The target is a DUF6817 domain-containing protein from Kyanoviridae.

Target sequence: MKSTNECIDYIYSMSSNIPHSNITLASHLFGTYSILKRMDAPEYVCLAGLFHSIYSTDEFNCELPVERETVKYYIGEMAEELVFLFCHFRSKDYTILKSENKDLMFINLANMIEHYSELKSDDLKEMIELYQCKLQSDV

Starting minibinder sequence: MSPKFEEALKKLRKALEEFRRAVERGSSKEDIDKAYFDAAKRLSGLLKIADPNDKEASREAKKLMYEFLDALDKI

Here is the predicted structure of the unmutated complex.
Amino acid sequence: MKSTNECIDYIYSMSSNIPHSNITLASHLFGTYSILKRMDAPEYVCLAGLFHSIYSTDEFNCELPVERETVKYYIGEMAEELVFLFCHFRSKDYTILKSENKDLMFINLANMIEHYSELKSDDLKEMIELYQCKLQSDV
Amino acid sequence: MSPKFEEALKKLRKALEEFRRAVERGSSKEDIDKAYFDAAKRLSGLLKIADPNDKEASREAKKLMYEFLDALDKI
């Protein structure tokens, strides 16, 4: 695994010029990492948050030439598995909400909180509250 | 570096200092949150206007990202 600063360097270089709503992808990914740190999530979950959009998906096609082995080299196999799953879920919010994978729920919660801090939305706020409620009831 | 980027850099440094001080003082969670979100918003704004081909700007942006992370680790 690489250091966290090396992971940040990699994400910055890959994503600093990619638009993402009103900000850059690099900003969104770093913001998601930062929110997970504030939630006191395990480091592998935080690193998965930092990388959570690096693979192209139906909903976001960044067309970055990124191989899974490269991502595993930076963040380890456990974190990379979370990134792979996160990128490939369809109807992501509800699929993850109903899952038994708390790590993915934390990642998507942080993802939505970062989006909400940039663009307020009643629909987004409602989804955030559903995730918070679900995580609270699952000890 | 452009003058717009240099202005954003100055503002982010100030916001990061305020965030770091709030954490060091053990301020309330509400005060730490306010300082965090202000610094995060300024970092987002800085990265939006960064010229990816400007190596000096990229170096400065990454330095501030590391400093932000260091402050986070102290919460």
């Amino acid at each position: 695994m690489k250091s966290t600063n090396e992971c940040i360097d990699y994400i910055y270089s890959m994503s600093s010029n990619i638009p993402h709503s009103n900000i850059t992808l690099a900003s969104h990914l770093f913001g998601t990492y930062s929110i997970l740190k504030r939630m006191d999530a395990p480091e592998y979950v935080c690193l998965a948050g930092l990388f959570h959009s690096i693979y192209s998906t139906d909903e976001f096609n960044c067309e970055l030439p990124v191989e899974r082995e490269t991502v595993k080299y930076y963040i380890g196999e456990m974190a990379e598995e979370l990134v792979f799953l996160f990128c490939h879920f369809r109807s992501k919010d509800y699929t993850i909400l109903k899952s038994e994978n708390k790590d993915l729920m934390f990642i998507n919660l942080a993802n939505m909180i970062e989006h909400y801090s940039e663009l307020k939305s009643d629909d987004l706020k409602e989804m955030i509250e559903l995730y918070q409620c679900k995580l609270q009831s699952d000890v | 570096m452009s003058p717009k980027f240099e202005e954003a850099l100055k503002k982010l440094r100030k916001a990061l200092e305020e965030f770091r001080r709030a954490v060091e003082r053990g301020s309330s969670k509400e005060d730490i949150d306010k300082a965090y979100f202000d610094a995060a918003k300024r970092l987002s704004g800085l990265l939006k206007i960064a010229d990816p081909n400007d190596k000096e700007a990229s170096r400065e942006a990454k330095k501030l990202m590391y400093e932000f992370l260091d402050a986070l680790d102290k919460i």

All structures here are computed, and every binding outcome is a prediction drawn from a modelled interface rather than a measurement.

Candidate 1 applies Met65Ile to the starting design, the first template. Binder Met65, in helix 3, rests against target Ile8, Tyr12 and Phe30. The model indicates that the edit weakens the interface, and the template is kept. Ile65 reaches the same three residues, but contacts shift elsewhere. Binder Leu43 leaves target Phe30, and binder Lys48 trades a hydrogen bond to the target Asn22 backbone for a salt bridge to target Glu118. A stiffer, β-branched side chain may seat the binder differently than flexible methionine does.

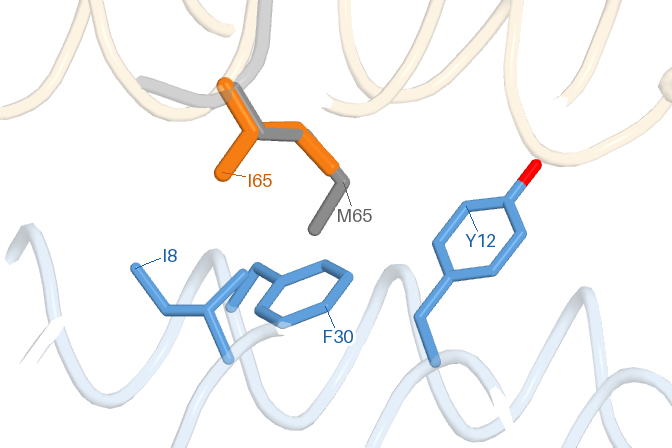
Met65Ile beside target Ile8, Tyr12 and Phe30, with the old side chain gray, the new one orange and target residues blue. Throughout, dashed lines are the polar contacts of just the one model drawn; the discussion ignores those that don't recur across predictions.

Candidate 2 is Leu47Glu/Lys62Met. Binder Leu47, in helix 2, lies against target Tyr12 and Ser27, and binder Lys62, in helix 3, against target Asp9 and Tyr12. Applied to the template, the pair is predicted to disfavor binding strongly, and no reliable bound arrangement emerges. Burying a carboxylate in place of leucine is a plausible cost, although the two edits are not separated.

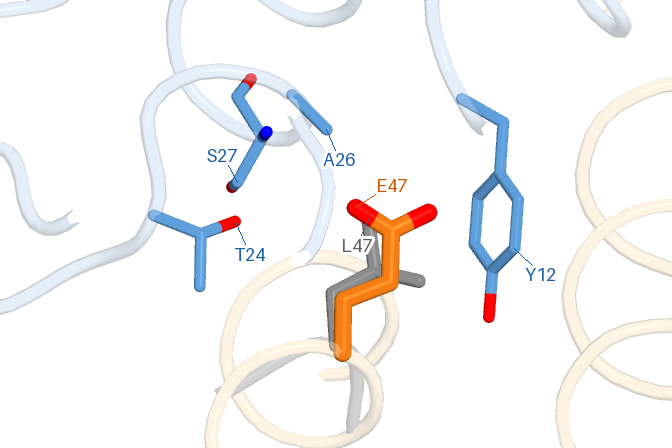
Leu47Glu overlaid on the template's pose, with target Tyr12, Thr24, Ala26 and Ser27.

Candidate 3, Leu43Tyr, changes a helix 2 residue that touches target Phe30. The variant is predicted to perform far worse than the template, and its placement on the target is uncertain. The space beside Phe30 probably accommodates leucine but not a longer, rigid ring with a polar tip.

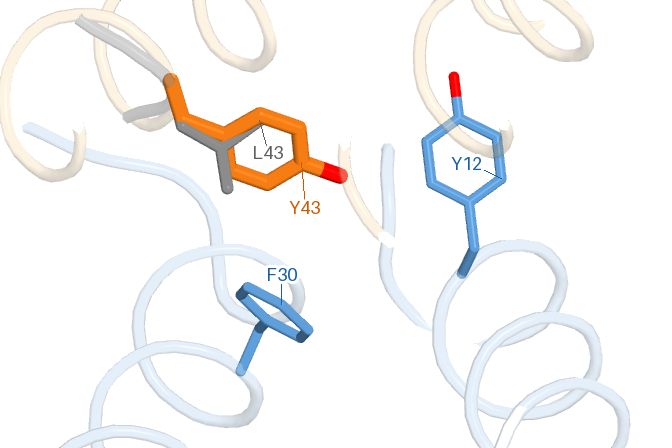
Leu43Tyr overlaid on the template's pose, with target Tyr12 and Phe30.

Candidate 4 is Tyr66Arg. Binder Tyr66, in helix 3, contacts target Asn5 and Asp9 and hydrogen-bonds to the latter. This variant is expected to bind much less well, and the model cannot dock it with confidence. Arginine could in principle pair with aspartate, so the result suggests that an opposite charge cannot replace the shape of tyrosine here.

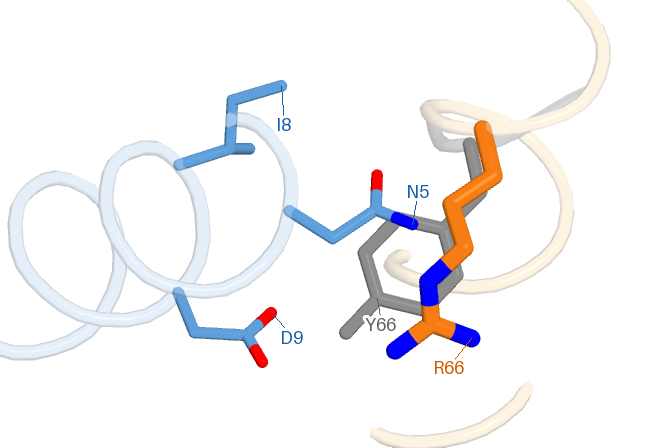
Tyr66Arg with target Asn5, Ile8 and Asp9.

Candidate 5 is Ala61Lys/Met65Gln, both in helix 3. Binder Ala61 touches target Tyr12, and binder Met65 spans target Ile8, Tyr12 and Phe30. In the model, the pair greatly weakens the interface and leaves no dependable pose. Both edits bring polar groups to a largely hydrophobic patch, where shedding their water is likely to be costly. Either could be responsible.

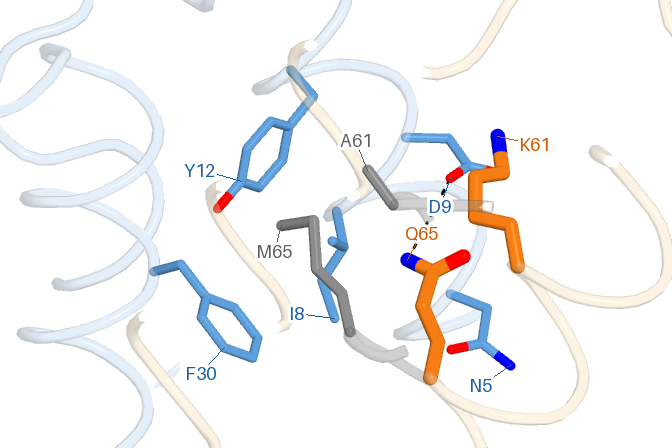
Ala61Lys/Met65Gln with target Asn5, Ile8, Asp9, Tyr12 and Phe30.

Candidate 6 is Ser44Tyr/Lys48Gln, both in helix 2. Binder Ser44 hydrogen-bonds to target Ser27, and binder Lys48 lies along target Asn22 and bonds to its backbone. The edits are predicted to disfavor binding heavily, with the complex poorly defined. Tyrosine may crowd a site that held a small residue, or glutamine may be too short to reach the target loop.

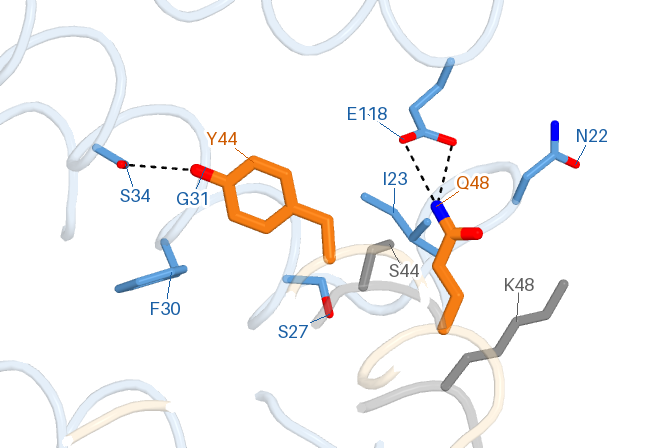
Ser44Tyr/Lys48Gln with nearby target residues including Asn22, Ile23, Ser27 and Glu118.

Candidate 7, Ser44Ala, removes the binder hydroxyl that bonds to target Ser27. The variant is predicted to outperform the template and takes its place. Ala44 contacts target Ile23, and binder Phe37 now reaches target Ser117. The serine hydrogen bond is evidently dispensable in the model. Alanine plausibly helps by remaining small, offering a nonpolar surface to Ile23 and favoring the helical conformation.

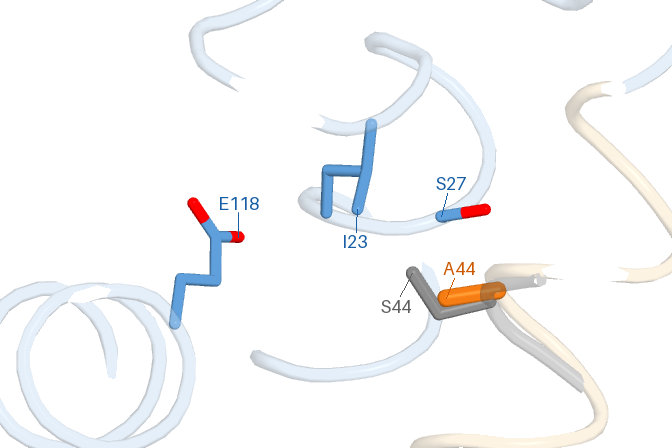
Ser44Ala with target Ile23, Ser27 and Glu118.

Candidate 8 is Tyr36Asn. In the template, which now carries Ala44, binder Tyr36 of helix 2 covers target Ser34, Ile35 and Arg38. Predicted binding is far poorer, and the variant finds no convincing position on the target. Asparagine probably lacks the reach and the broad face needed to cover this stretch of target helix.

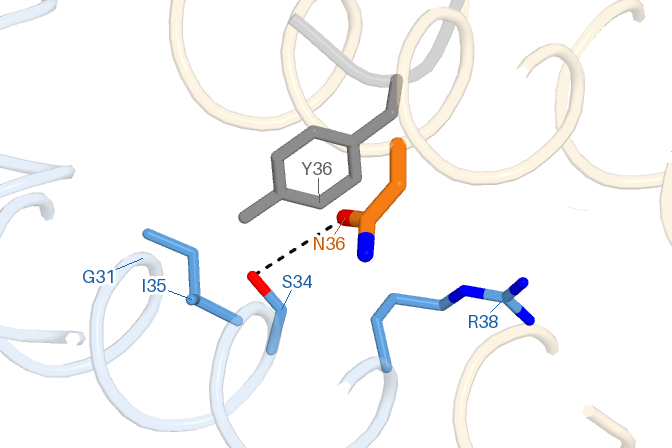
Tyr36Asn with target Gly31, Ser34, Ile35 and Arg38.

Candidate 9 is Phe37Lys/Asp73Gly. Binder Phe37, in helix 2, touches target Ser117, and binder Asp73, near the end of helix 3, forms a salt bridge with target Lys37. The modelled interface is much weaker, and the binding mode is unresolved. Glycine removes the salt bridge and may fray the helix, while the new lysine adds positive charge near target Arg38. Their separate effects are unknown.

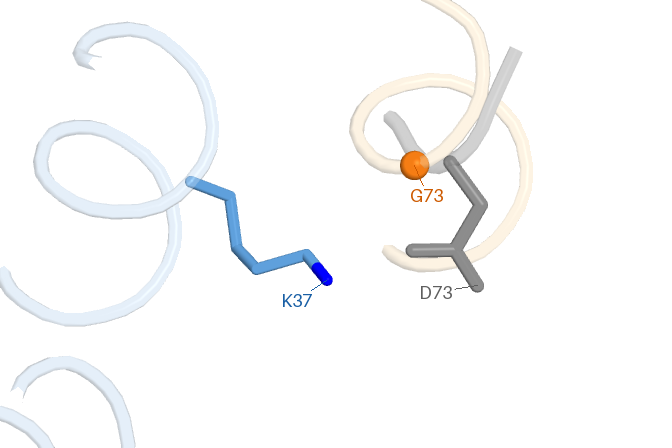
Asp73Gly overlaid on the template's pose, with target Lys37.

Candidate 10 is Tyr66Asn/Leu72Asn, both in helix 3. Binder Tyr66 lies over target Asn5, Ile8 and Asp9, bonding to Asp9, and binder Leu72 meets target Ser34 and Arg38. Together the edits are computed to disfavor binding sharply, and no trustworthy complex results. Two packing side chains give way to short amides that also suit helices poorly, so the loss may be shared.

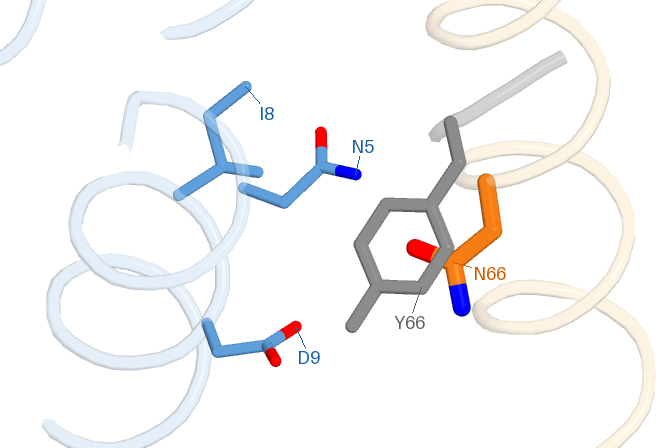
Tyr66Asn with target Asn5, Ile8 and Asp9.

Candidate 11, Tyr66Phe, keeps the binder ring that contacts target Asn5, Ile8 and Asp9 and removes its hydroxyl. The variant is predicted to fall far below the template, without a well-defined pose. Since only the hydroxyl differs, the hydrogen bond to Asp9 appears important. Read with the arginine result, this suggests that the site needs both the ring and the donor it positions.

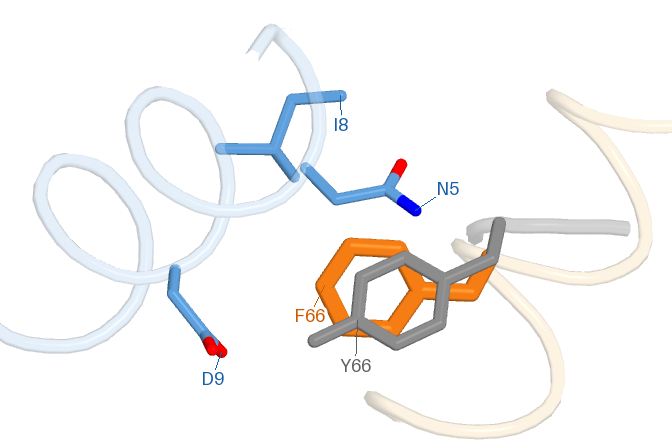
Tyr66Phe with target Asn5, Ile8 and Asp9.

Candidate 12 is Ser58Ile. Binder Ser58, early in helix 3, both touches target Tyr12 and hydrogen-bonds to it. The variant is expected to bind far more weakly, and the model does not settle on a placement. Isoleucine has no side-chain group to make that bond, and its branched bulk may also crowd the tyrosine.

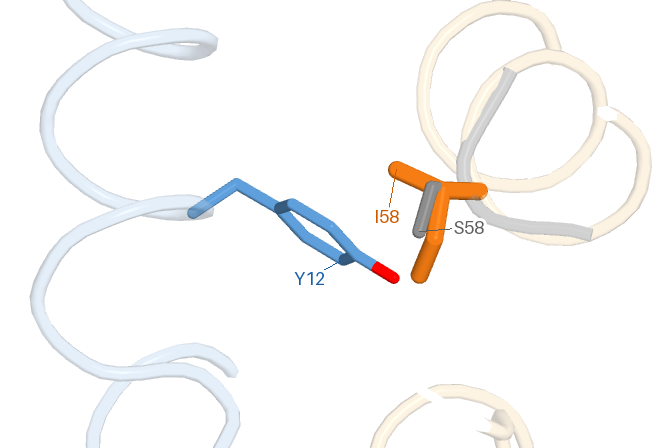
Ser58Ile overlaid on the template's pose, with target Tyr12.

Candidate 13 is Ala50Val/Asp73Met. Binder Ala50, in the loop after helix 2, only grazes target Tyr12, while binder Asp73 pairs with target Lys37. The model reports a greatly weakened interface and an uncertain pose. As in candidate 9, the salt bridge is removed, which points toward a role for Asp73. Both candidates carry a second edit, however, and valine could itself disturb the loop.

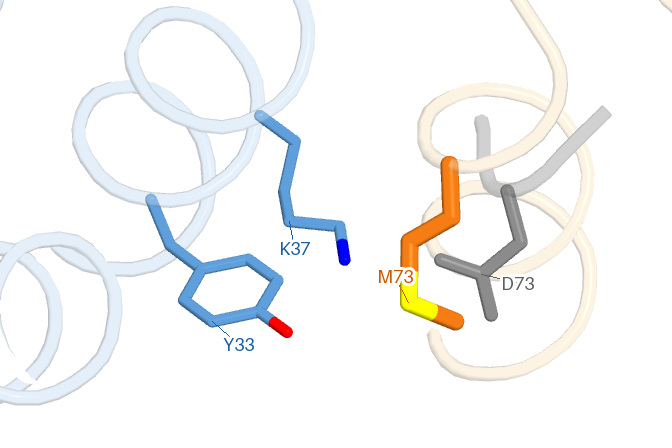
Asp73Met overlaid on the template's pose, with target Tyr33 and Lys37.

Candidate 14 is Asp33Glu/Met65Ile. Binder Asp33, in helix 2, forms a salt bridge with target Arg38, and binder Met65 contacts target Ile8 and Phe30 in this template. The combination is predicted to disfavor binding strongly and yields no credible pose. Ile65 alone was unfavorable in the starting design. The longer glutamate may add a misaligned salt bridge, but it is not examined alone.

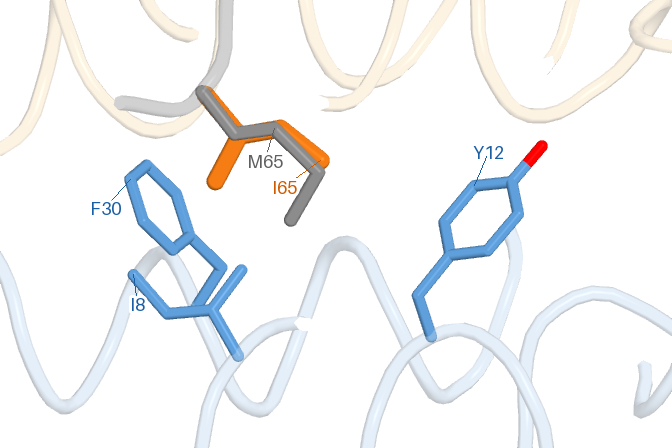
Met65Ile overlaid on the template's pose, with target Ile8, Tyr12 and Phe30.

Candidate 15 is Ala40Ile/Lys62Ile. Binder Ala40, in helix 2, makes no consistent target contact, and binder Lys62 lies against target Asp9 and Tyr12. The variant is predicted to perform better than the template and replaces it. Ile40 reaches target Phe30 and Gly31, Ile62 keeps only the Tyr12 contact, and binder Tyr36 gains a hydrogen bond to target Ser34. Ile40 may fill space left open over the glycine, while Ile62 offers a nonpolar surface to the tyrosine ring. Neither can be credited alone.

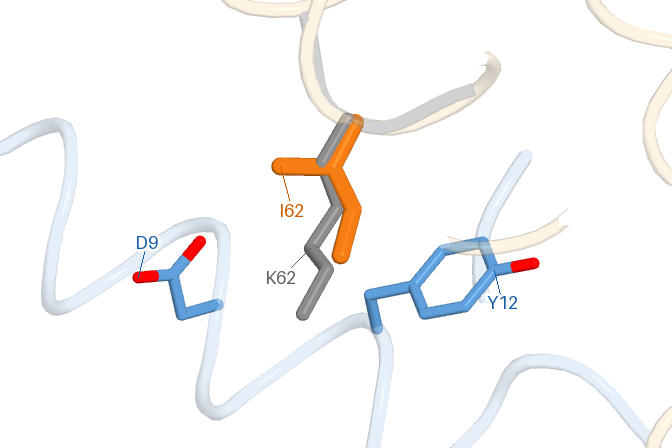
Lys62Ile with target Asp9 and Tyr12.

Candidate 16 is Ala61Thr/Leu69Ala, both in helix 3. Binder Ala61 touches target Tyr12, and binder Leu69 sits against target Thr4, Phe30 and Tyr33. Predicted binding improves, and this variant becomes the template. Thr61 stays on Tyr12, whereas Ala69 merely brushes its neighbors. Binder Leu72 gains contact with target Lys37, but binder Tyr36, Phe37 and Ala44 each lose a contact, and binder Asp73 approaches the like-charged target Glu43. These contacts do not readily explain the gain, though a smaller residue 69 might let helix 3 settle more comfortably.

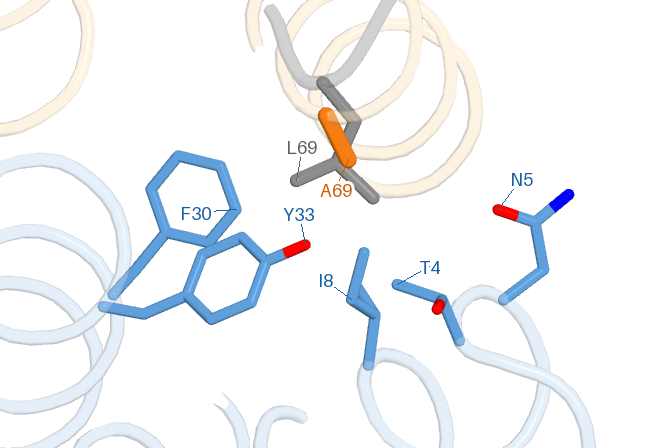
Leu69Ala with target Thr4, Asn5, Ile8, Phe30 and Tyr33.

Candidate 17 is Phe37Asp. Binder Phe37 now makes only glancing contact with target Arg38. The model finds the interface about as strong as before, and the template is retained. Asp37 forms no lasting contact, even with the arginine nearby. The position appears peripheral in this template, so neither the ring nor the charge matters much.

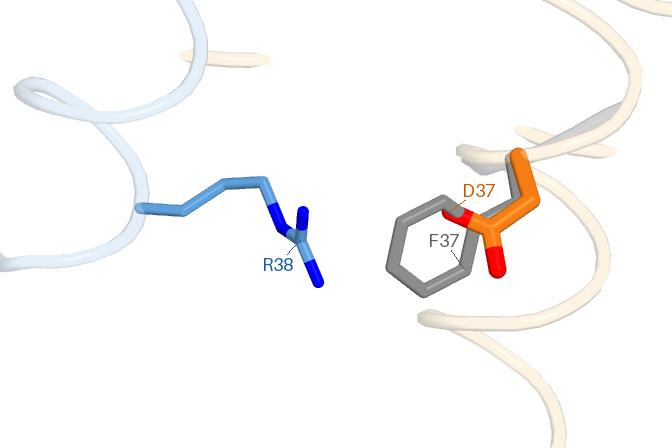
Phe37Asp with target Arg38.

Candidate 18 is Thr61Asn/Ile62Val, changing two binder residues that both rest on target Tyr12. The pair is predicted to be roughly neutral for binding and is not carried forward. Both new residues still contact Tyr12, and Asn61 adds a hydrogen bond to it. Binder Asp73 also no longer sits close to target Glu43. These gains may be offset by the smaller valine, or both positions may simply tolerate modest changes.

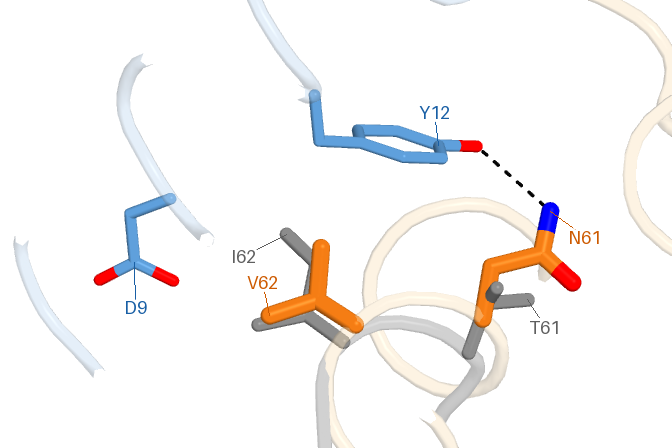
Thr61Asn/Ile62Val with target Asp9 and Tyr12.

The best design overall is candidate 16, which carries Ala40Ile/Ser44Ala/Ala61Thr/Lys62Ile/Leu69Ala relative to the start. It is predicted to bind far better than the starting design, with a confidently modelled interface.

Final sequence: MSPKFEEALKKLRKALEEFRRAVERGSSKEDIDKAYFDAIKRLAGLLKIADPNDKEASRETIKLMYEFADALDKI

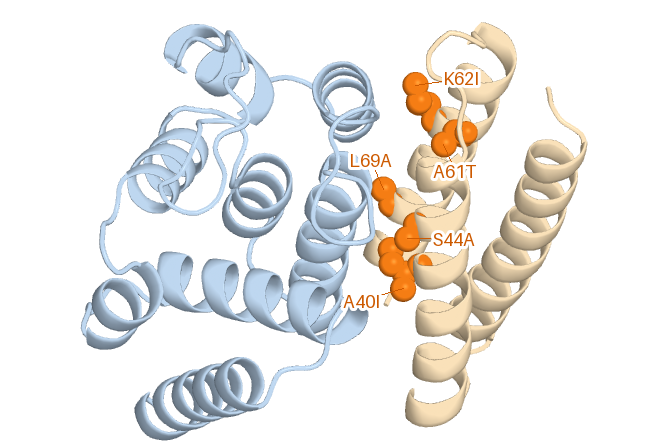
The final complex, with the target pale blue, the binder pale orange and side chains that differ from the start as orange spheres.

The predictions favor a binder whose helices 2 and 3 cover target Ile8, Tyr12 and Phe30 with closely fitted nonpolar side chains. In the preferred design these are Ile40, Leu43, Leu47, Ile62, Met65 and Phe68, the last never varied. Leucine is favored over tyrosine at binder position 43, and methionine over isoleucine at 65. Alanine suits 44 and, alongside Thr61, also 69. Binder positions 61 and 62 accept modest joint changes, and 37 accepts aspartate.

Around this core, the predictions favor binder Tyr66 bonded to target Asp9, binder Ser58 bonded to target Tyr12, and binder Tyr36 over target Ser34 and Arg38. Each single edit at these positions carries a large predicted cost. The salt bridges from binder Asp33 to target Arg38 and from binder Asp73 to target Lys37 seem worth keeping, as do binder Lys48 and Leu72, although the evidence comes only from paired edits. The changes to avoid are extra bulk at binder positions 43 and 58, loss of the ring at 36 or the hydroxyl at 66 and, less certainly, a large residue at 44 or polar side chains at 47 and 65.